# Designing a nanobody against an isochorismate lyase/aryl carrier protein

The target is the bifunctional isochorismate lyase/aryl carrier protein from Actinomycetes, possibly just one domain of it.

Target sequence: MSDDSTLTRDGVRAEIAELLYEDPAELTDDEDLVDFGLDSVRIMSLVERWRKRGVKITFAELAERSTLAEWWEVLEAR

Starting nanobody, numbered sequentially along the chain: QVQLQESGGGLVQAGGSLRLSCAASGSVSSENPRGWYRQAPGKQREFVAISFRGIEIYAGSVKGRFTISRDNAKNTVYLQMNSLEPEDTAVYYCNVELGPDQYWGQGTQVTVSA

Co-folded model of the target and the binder:
């Protein structure tokens, strides 16, 4: 769906789920991402991927937050 | 204010080793993520390694050859680079994250000859 330089909440959900080989429908906004299978290496991979597309984000900002909803709060402001 | 000073670059033959240092000043503390990036001529700056709260993450191309470490008393981060290859030739930049922002040093040149 959204493949432009601008991230969307559903786009972020899809990228996380794809990285973990999961169905995006299984990742709710409030699911703990670590429980869903996300680790620090994968977080850094997402940070690097999004930075290459022009998103201003830091590793710590994502690593300190537990859910898609929290991630989206920092990402949408960008 | 954040100031970062890299040192330790130079010319080395393939298979050799170098140790880079990055001293930080100002408001940088042990709680801040510290990392290394590099940029070869004509390429985008790329991630090399990051250290945050006991976690060290490496780019796949350097994993097993490079080691990031810290000396918190000196507010300094290191990159030990072993088994260097010509493809490692680049300007290496240290990096710190402070909230939403990244700060960079001026870079140190590493050149690996065949």
């Amino acid at each position: 769906m959204s493949d432009d330089s601008t991230l969307t909440r559903d786009g972020v959900r899809a990228e996380i789920a794809e990285l973990l080989y999961e169905d995006p429908a299984e990742l709710t906004d409030d699911e703990d991402l670590v429980d869903f299978g996300l680790d620090s290496v994968r977080i850094m991979s997402l940070v690097e991927r999004w930075r290459k597309r022009g998103v201003k984000i830091t590793f710590a900002e994502l690593a300190e937050r537990s859910t898609l909803a929290e991630w989206w709060e920092v990402l949408e402001a960008r | 204010q954040v100031q970062l000073q890299e040192s330790g670059g130079g010319l080395v033959q393939a298979g050799g080793s170098l140790r880079l240092s990055c001293a930080a000043s100002g408001s940088v503390s042990s709680e801040n993520p510290r990392g290394w990036y590099r940029q070869a001529p004509g390429k985008q700056r790329e991630f090399v390694a990051i250290s945050f709260r006991g976690i060290e993450i490496y780019a796949g191309s350097v994993k097993g050859r490079f080691t990031i470490s810290r000396d918190n008393a000196k507010n300094t981060v290191y990159l030990q680079m072993n088994s260097l290859e010509p493809e490692d030739t680049a300007v290496y930049y240290c990096n710190v994250e402070l909230g939403p922002d990244q700060y960079w040093g001026q870079g140190t040149q590493v050149t690996v000859s065949a």

All structures and binding effects here are computed, and none has been measured in the lab.

## Glutamate 97 to serine, glycine 99 to serine, proline 100 to lysine

This mutant changes the nanobody's CDR3 loop. Glu97 forms a salt bridge with target Arg51, packs against Thr58 and Phe59, and hydrogen-bonds to the backbone of Phe59 and Ala60. Nanobody Gly99 makes a backbone hydrogen bond to target Thr58, while Pro100 only grazes the surface.

Computed binding drops sharply, and no reliable pose emerges. Losing Glu97's network is a plausible cause, though the substitutions cannot be separated.

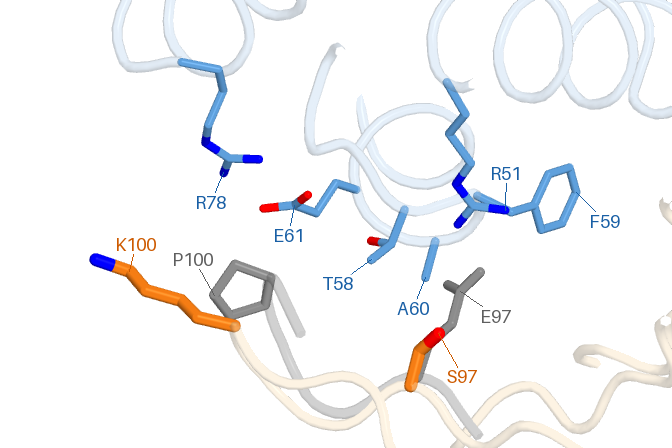
Glutamate 97 to serine and proline 100 to lysine, overlaid on the earlier pose near target Arg51, Thr58, Phe59 and Arg78, with old side chains gray, new ones orange and target residues blue. These views use one predicted model apiece and draw its polar contacts as dashes; some don't hold up in repeat predictions, and the text doesn't count them.

## Leucine 98 to isoleucine

Leu98, also in CDR3, has no lasting contact with the target.

Swapping it for its isomer leaves predicted binding essentially unchanged. Ile98 makes no steady contact either. Elsewhere, nanobody Tyr37 gains a hydrogen bond to target Glu48 and Pro100 settles against target Arg78, without evident benefit. The starting design stays.

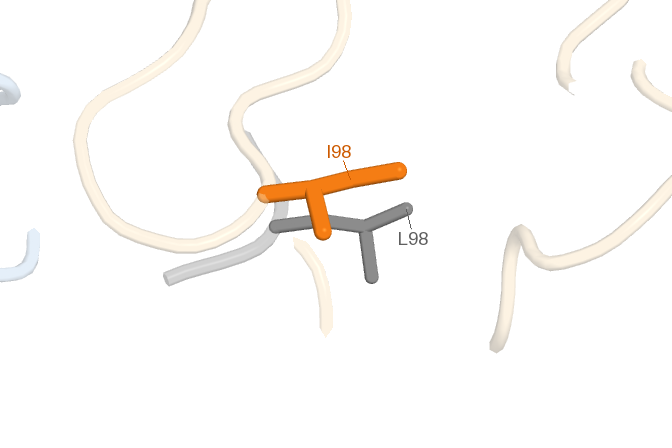
Leucine 98 to isoleucine, with no target residue near enough to draw.

## Isoleucine 55 to alanine, glycine 99 to isoleucine, aspartate 101 to tyrosine

Ile55 in CDR2 rests against target Ser40. In CDR3, Gly99 bonds to target Thr58 and Asp101 pairs with target Lys56.

The combination is predicted to impair binding. The nanobody docks differently, with Ile99 against target Val41 and neither Ala55 nor Tyr101 in steady contact. Losing the CDR3 polar contacts may have loosened the original pose.

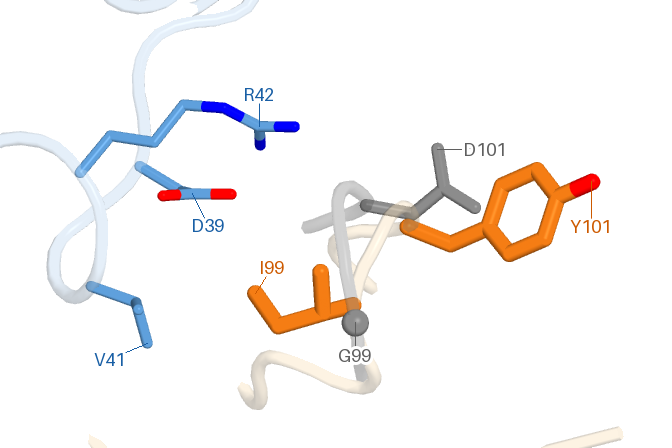
Glycine 99 to isoleucine and aspartate 101 to tyrosine, with the old binder overlaid on the new pose near target Asp39, Val41 and Arg42.

## Glutamate 97 to isoleucine

Here the nanobody's link to target Arg51 and the Phe59–Ala60 backbone is the only residue changed.

Isoleucine is expected to reduce affinity severely, and the complex has no dependable structure. A hydrocarbon side chain can neither pair with arginine nor accept backbone hydrogen bonds, which likely explains the loss.

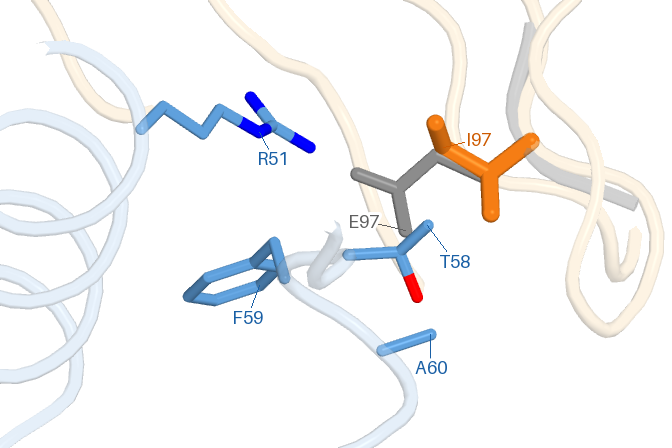
Glutamate 97 to isoleucine, overlaid on the earlier pose beside target Arg51, Thr58, Phe59 and Ala60.

## Arginine 53 to tyrosine, proline 100 to glutamate, aspartate 101 to asparagine

Arg53 in CDR2 forms a salt bridge with target Glu64, as Asp101 does with target Lys56. Pro100 brushes target Lys56, Thr58, Glu61 and Arg78.

Computed binding goes down. Tyr53 hardly reaches Glu64, and Asn101 keeps only a hydrogen bond to Lys56. Glu100 pairs with Arg78 but sits near the like-charged Glu61. The new salt bridge probably cannot offset that repulsion and the lost charge pairs.

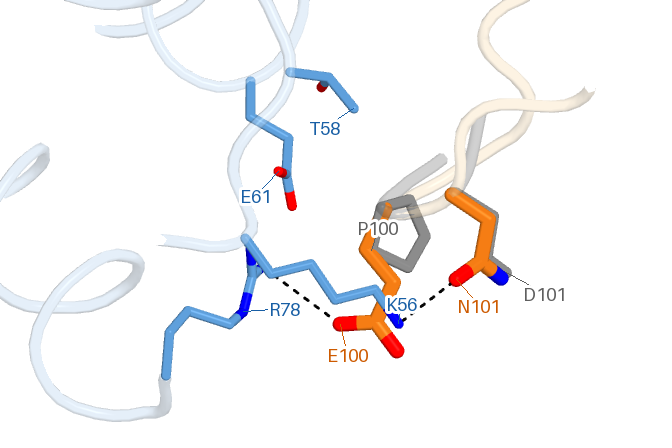
Proline 100 to glutamate and aspartate 101 to asparagine, with target Lys56, Thr58, Glu61 and Arg78.

## Isoleucine 50 to glycine, isoleucine 55 to tyrosine, glycine 99 to lysine

Ile50 in CDR2 packs against the target's hydrophobic Met44 and Phe59. Ile55 touches target Ser40, and Gly99 bonds to target Thr58.

Predicted binding is far weaker, with no convincing pose. Removing Ile50's side chain could leave a hydrophobic gap, but the other substitutions may contribute too.

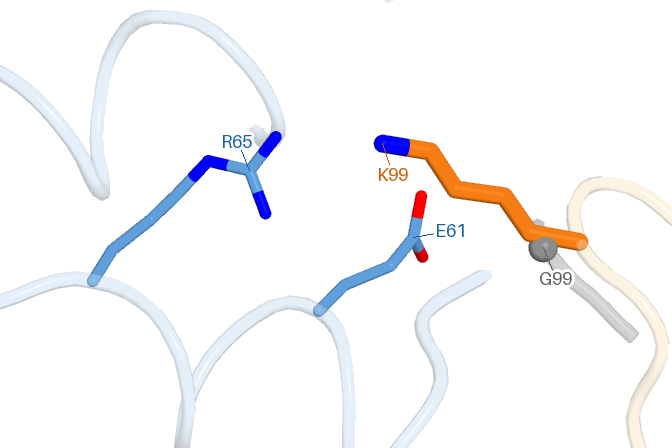
Glycine 99 to lysine, overlaid on the earlier pose near target Glu61 and Arg65.

## Proline 33 to lysine

Pro33 in CDR1 lies against target Ala60.

This mutant is predicted to impair binding greatly and cannot be placed with confidence. A long, charged side chain may simply not fit this close, nonpolar spot.

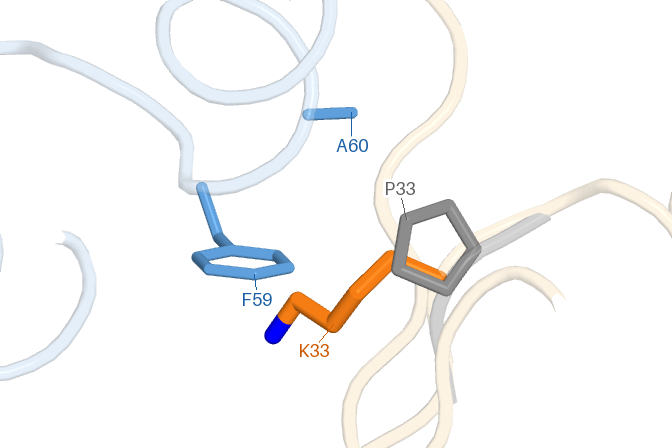
Proline 33 to lysine, overlaid on the earlier pose beside target Phe59 and Ala60.

## Glycine 99 to glutamate

Nanobody Gly99 contacts target Thr58 through its backbone, and now changes alone.

Glutamate is expected to reduce affinity. The pose shifts, and Glu99 pairs with target Arg42 while lying near the negative Asp39. The original arrangement may depend on glycine's small size or flexibility, consistent with the earlier mutants at this position.

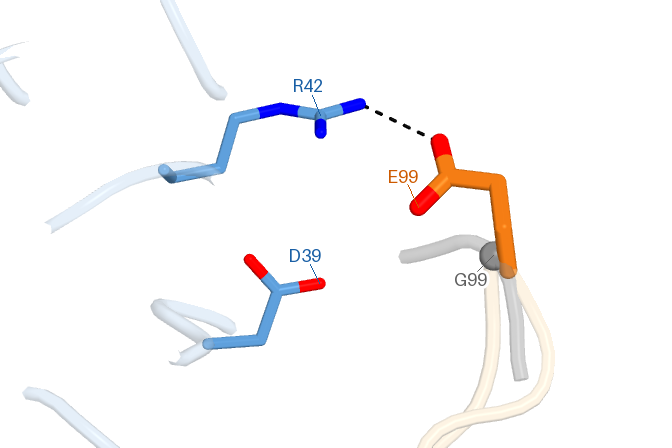
Glycine 99 to glutamate, with the old binder overlaid on the new pose near target Asp39 and Arg42.

## Glutamine 102 to tryptophan

Gln102 in CDR3 only skims target Arg51 and Thr58.

With tryptophan, computed binding falls steeply and the pose becomes uncertain. Such light contacts do not explain the loss, although the bulky ring might crowd the nearby pairing of nanobody Glu97 with Arg51.

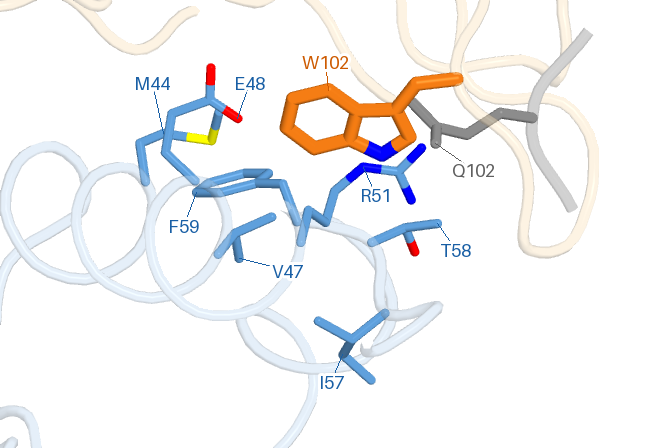
Glutamine 102 to tryptophan, with target residues including Met44, Glu48, Arg51 and Phe59.

## Glutamate 97 to glycine

This substitution removes the nanobody side chain that reaches target Arg51, Thr58, Phe59 and Ala60.

A large loss of affinity is predicted, again without a trustworthy pose. Glycine and isoleucine differ widely in size yet fare alike, pointing to the missing carboxylate.

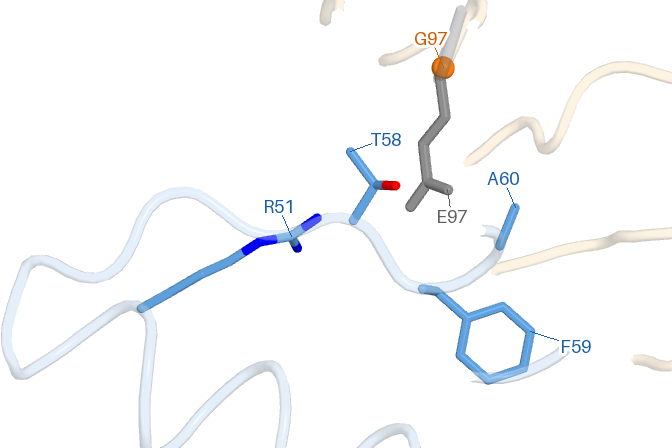
Glutamate 97 to glycine, overlaid on the earlier pose beside target Arg51, Thr58, Phe59 and Ala60.

## Isoleucine 57 to valine

The nanobody's Ile57, in CDR2, packs against target Ser40, Val41, Met44 and Phe59.

Trimming it by one carbon is predicted to improve binding, and this mutant becomes the best design so far. Val57 keeps Ser40, Val41 and Met44 but no longer packs on Phe59. The contacts don't explain the gain; perhaps the smaller side chain sits more comfortably.

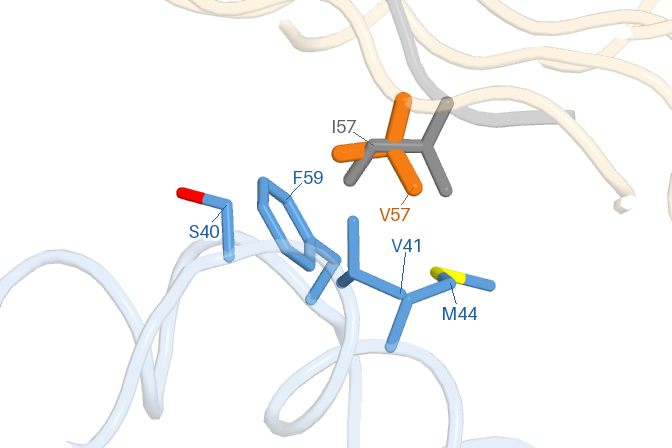
Isoleucine 57 to valine, with target Ser40, Val41, Met44 and Phe59.

## Isoleucine 55 to tyrosine

In the Val57 design, nanobody Ile55 makes only glancing contact with target Ser40.

Computed binding goes down with tyrosine, even though the ring packs against Ser40. The cause is unclear, but a small polar serine probably offers an aromatic ring little reward.

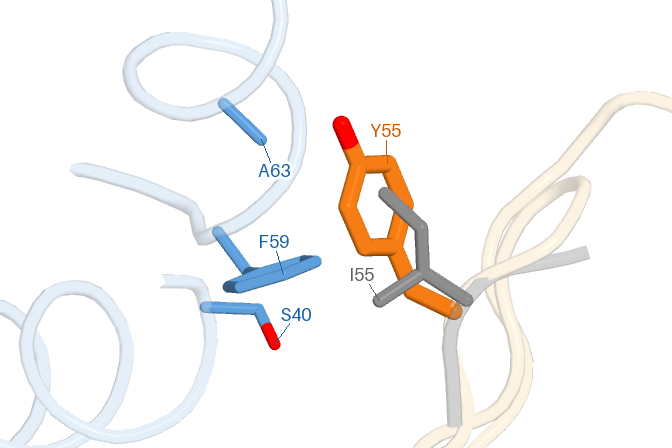
Isoleucine 55 to tyrosine, with target Ser40, Phe59 and Ala63.

## Phenylalanine 52 to tyrosine

Phe52 in CDR2 lies across target Phe59, Ala60, Ala63 and Glu64.

Adding a hydroxyl has little predicted effect on affinity, so the substitution is not kept. Tyr52 hydrogen-bonds to Glu64, but loses its packing on Ala63, and nanobody Arg53 loses its salt bridge to Glu64. The gain and losses may cancel.

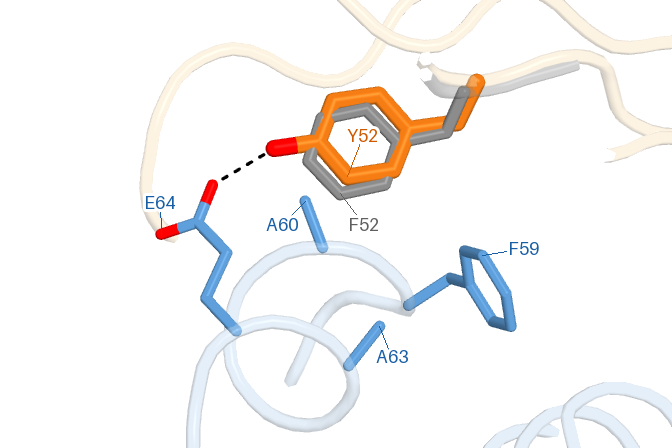
Phenylalanine 52 to tyrosine, with target Phe59, Ala60, Ala63 and Glu64.

## Isoleucine 55 to arginine, glutamate 97 to aspartate, proline 100 to isoleucine

In the best design so far, Ile55 grazes target Ser40, Glu97 links target Arg51 to the Phe59–Ala60 backbone, and Pro100 rests on target Arg78.

These substitutions are expected to reduce affinity drastically, leaving no credible pose. Aspartate keeps the charge but may be too short to span Glu97's partners, though this mutant does not isolate that effect.

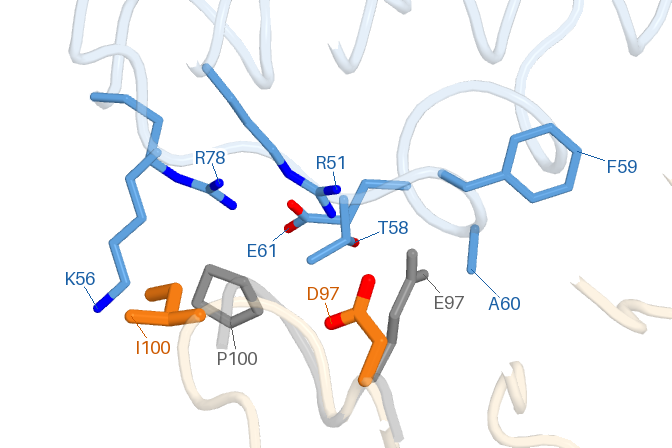
Glutamate 97 to aspartate and proline 100 to isoleucine, overlaid on the earlier pose near target Arg51, Lys56, Phe59 and Arg78.

## Valine 57 to isoleucine, glycine 99 to alanine, aspartate 101 to alanine

Nanobody Val57 packs against target Ser40, Val41 and Met44, while Gly99 and Asp101 hold target Thr58 and Lys56.

The mutant is predicted to impair binding. Ile57 regains target Phe59 and Ala99 meets target Glu61, but Ala101 merely brushes Thr58. Undoing the valine substitution and losing both polar contacts could each contribute.

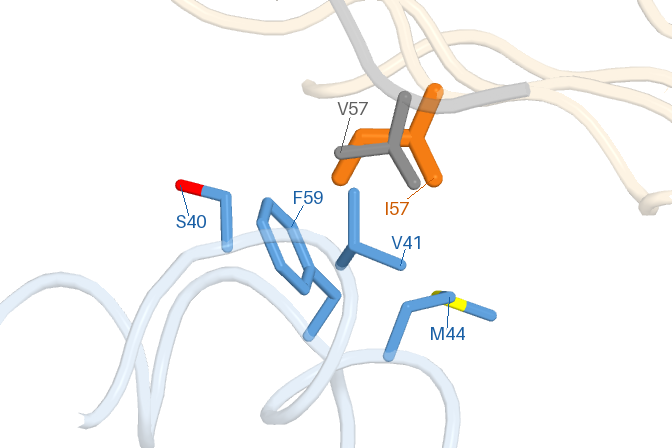
Valine 57 to isoleucine, with target Ser40, Val41, Met44 and Phe59.

## Proline 33 to alanine, phenylalanine 52 to tyrosine, arginine 53 to lysine

Nanobody Pro33 touches target Ala60, Phe52 covers target Phe59, Ala60, Ala63 and Glu64, and Arg53 pairs with Glu64.

Computed binding goes up, and all three substitutions are kept. Ala33 barely reaches Ala60. Tyr52 retains the ring's packing and hydrogen-bonds to Glu64, while Lys53 preserves the salt bridge. Since Tyr52 alone made little difference, lysine may share Glu64 with it more readily than arginine does, but Ala33 could also matter.

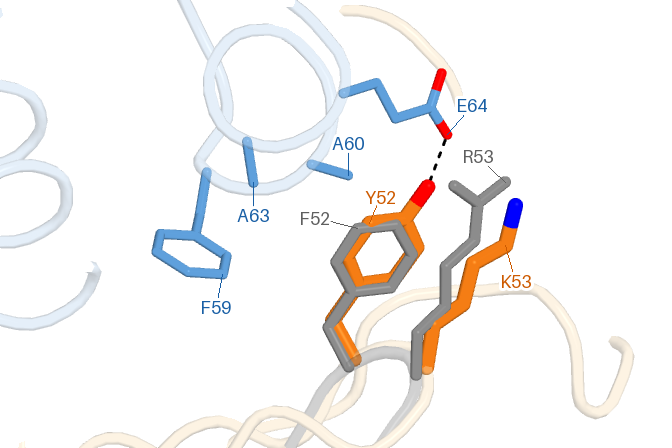
Phenylalanine 52 to tyrosine and arginine 53 to lysine, with target Phe59, Ala60, Ala63 and Glu64.

## What this target wants from a binder

The best design overall carries Ala33, Tyr52, Lys53 and Val57. It has a confidently modelled interface and is predicted to bind far better than the starting nanobody.

Final sequence: QVQLQESGGGLVQAGGSLRLSCAASGSVSSENARGWYRQAPGKQREFVAISYKGIEVYAGSVKGRFTISRDNAKNTVYLQMNSLEPEDTAVYYCNVELGPDQYWGQGTQVTVSA

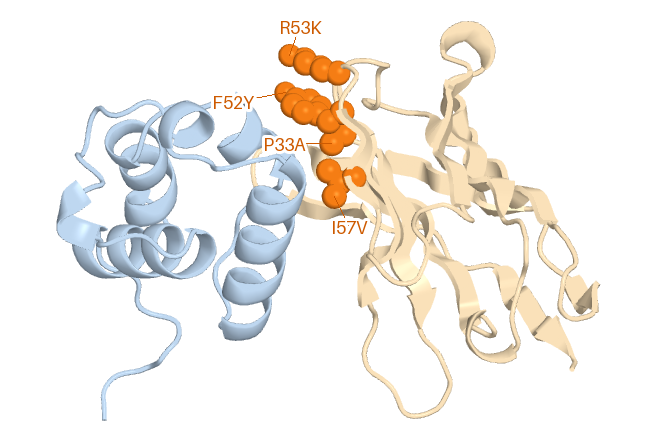
The final complex, with the target pale blue, the nanobody pale orange and side chains that differ from the start as orange spheres.

The predictions most clearly favor glutamate at nanobody position 97, reaching both target Arg51 and the Phe59–Ala60 backbone. Nearby, they favor Gly99 against target Thr58 and Gln102, which in the final design hydrogen-bonds to Arg51, as does framework Tyr37. Asp101 opposite target Lys56 also looks worth keeping, though it never changed alone.

The target's patch around Met44 and Phe59 takes hydrophobic side chains: nanobody Phe47, Ile50 and a compact Val57, which touches Phe59 again in the final model. Target Glu64 is served by the Tyr52 hydroxyl together with a positive charge at nanobody position 53.

On the nanobody, the predictions argue against replacing Glu97 or Gly99, placing lysine at 33, or adding large aromatic rings at 55 or 102. Position 33 appears to suit a small residue, and an extra contact alone is no sign of better predicted binding.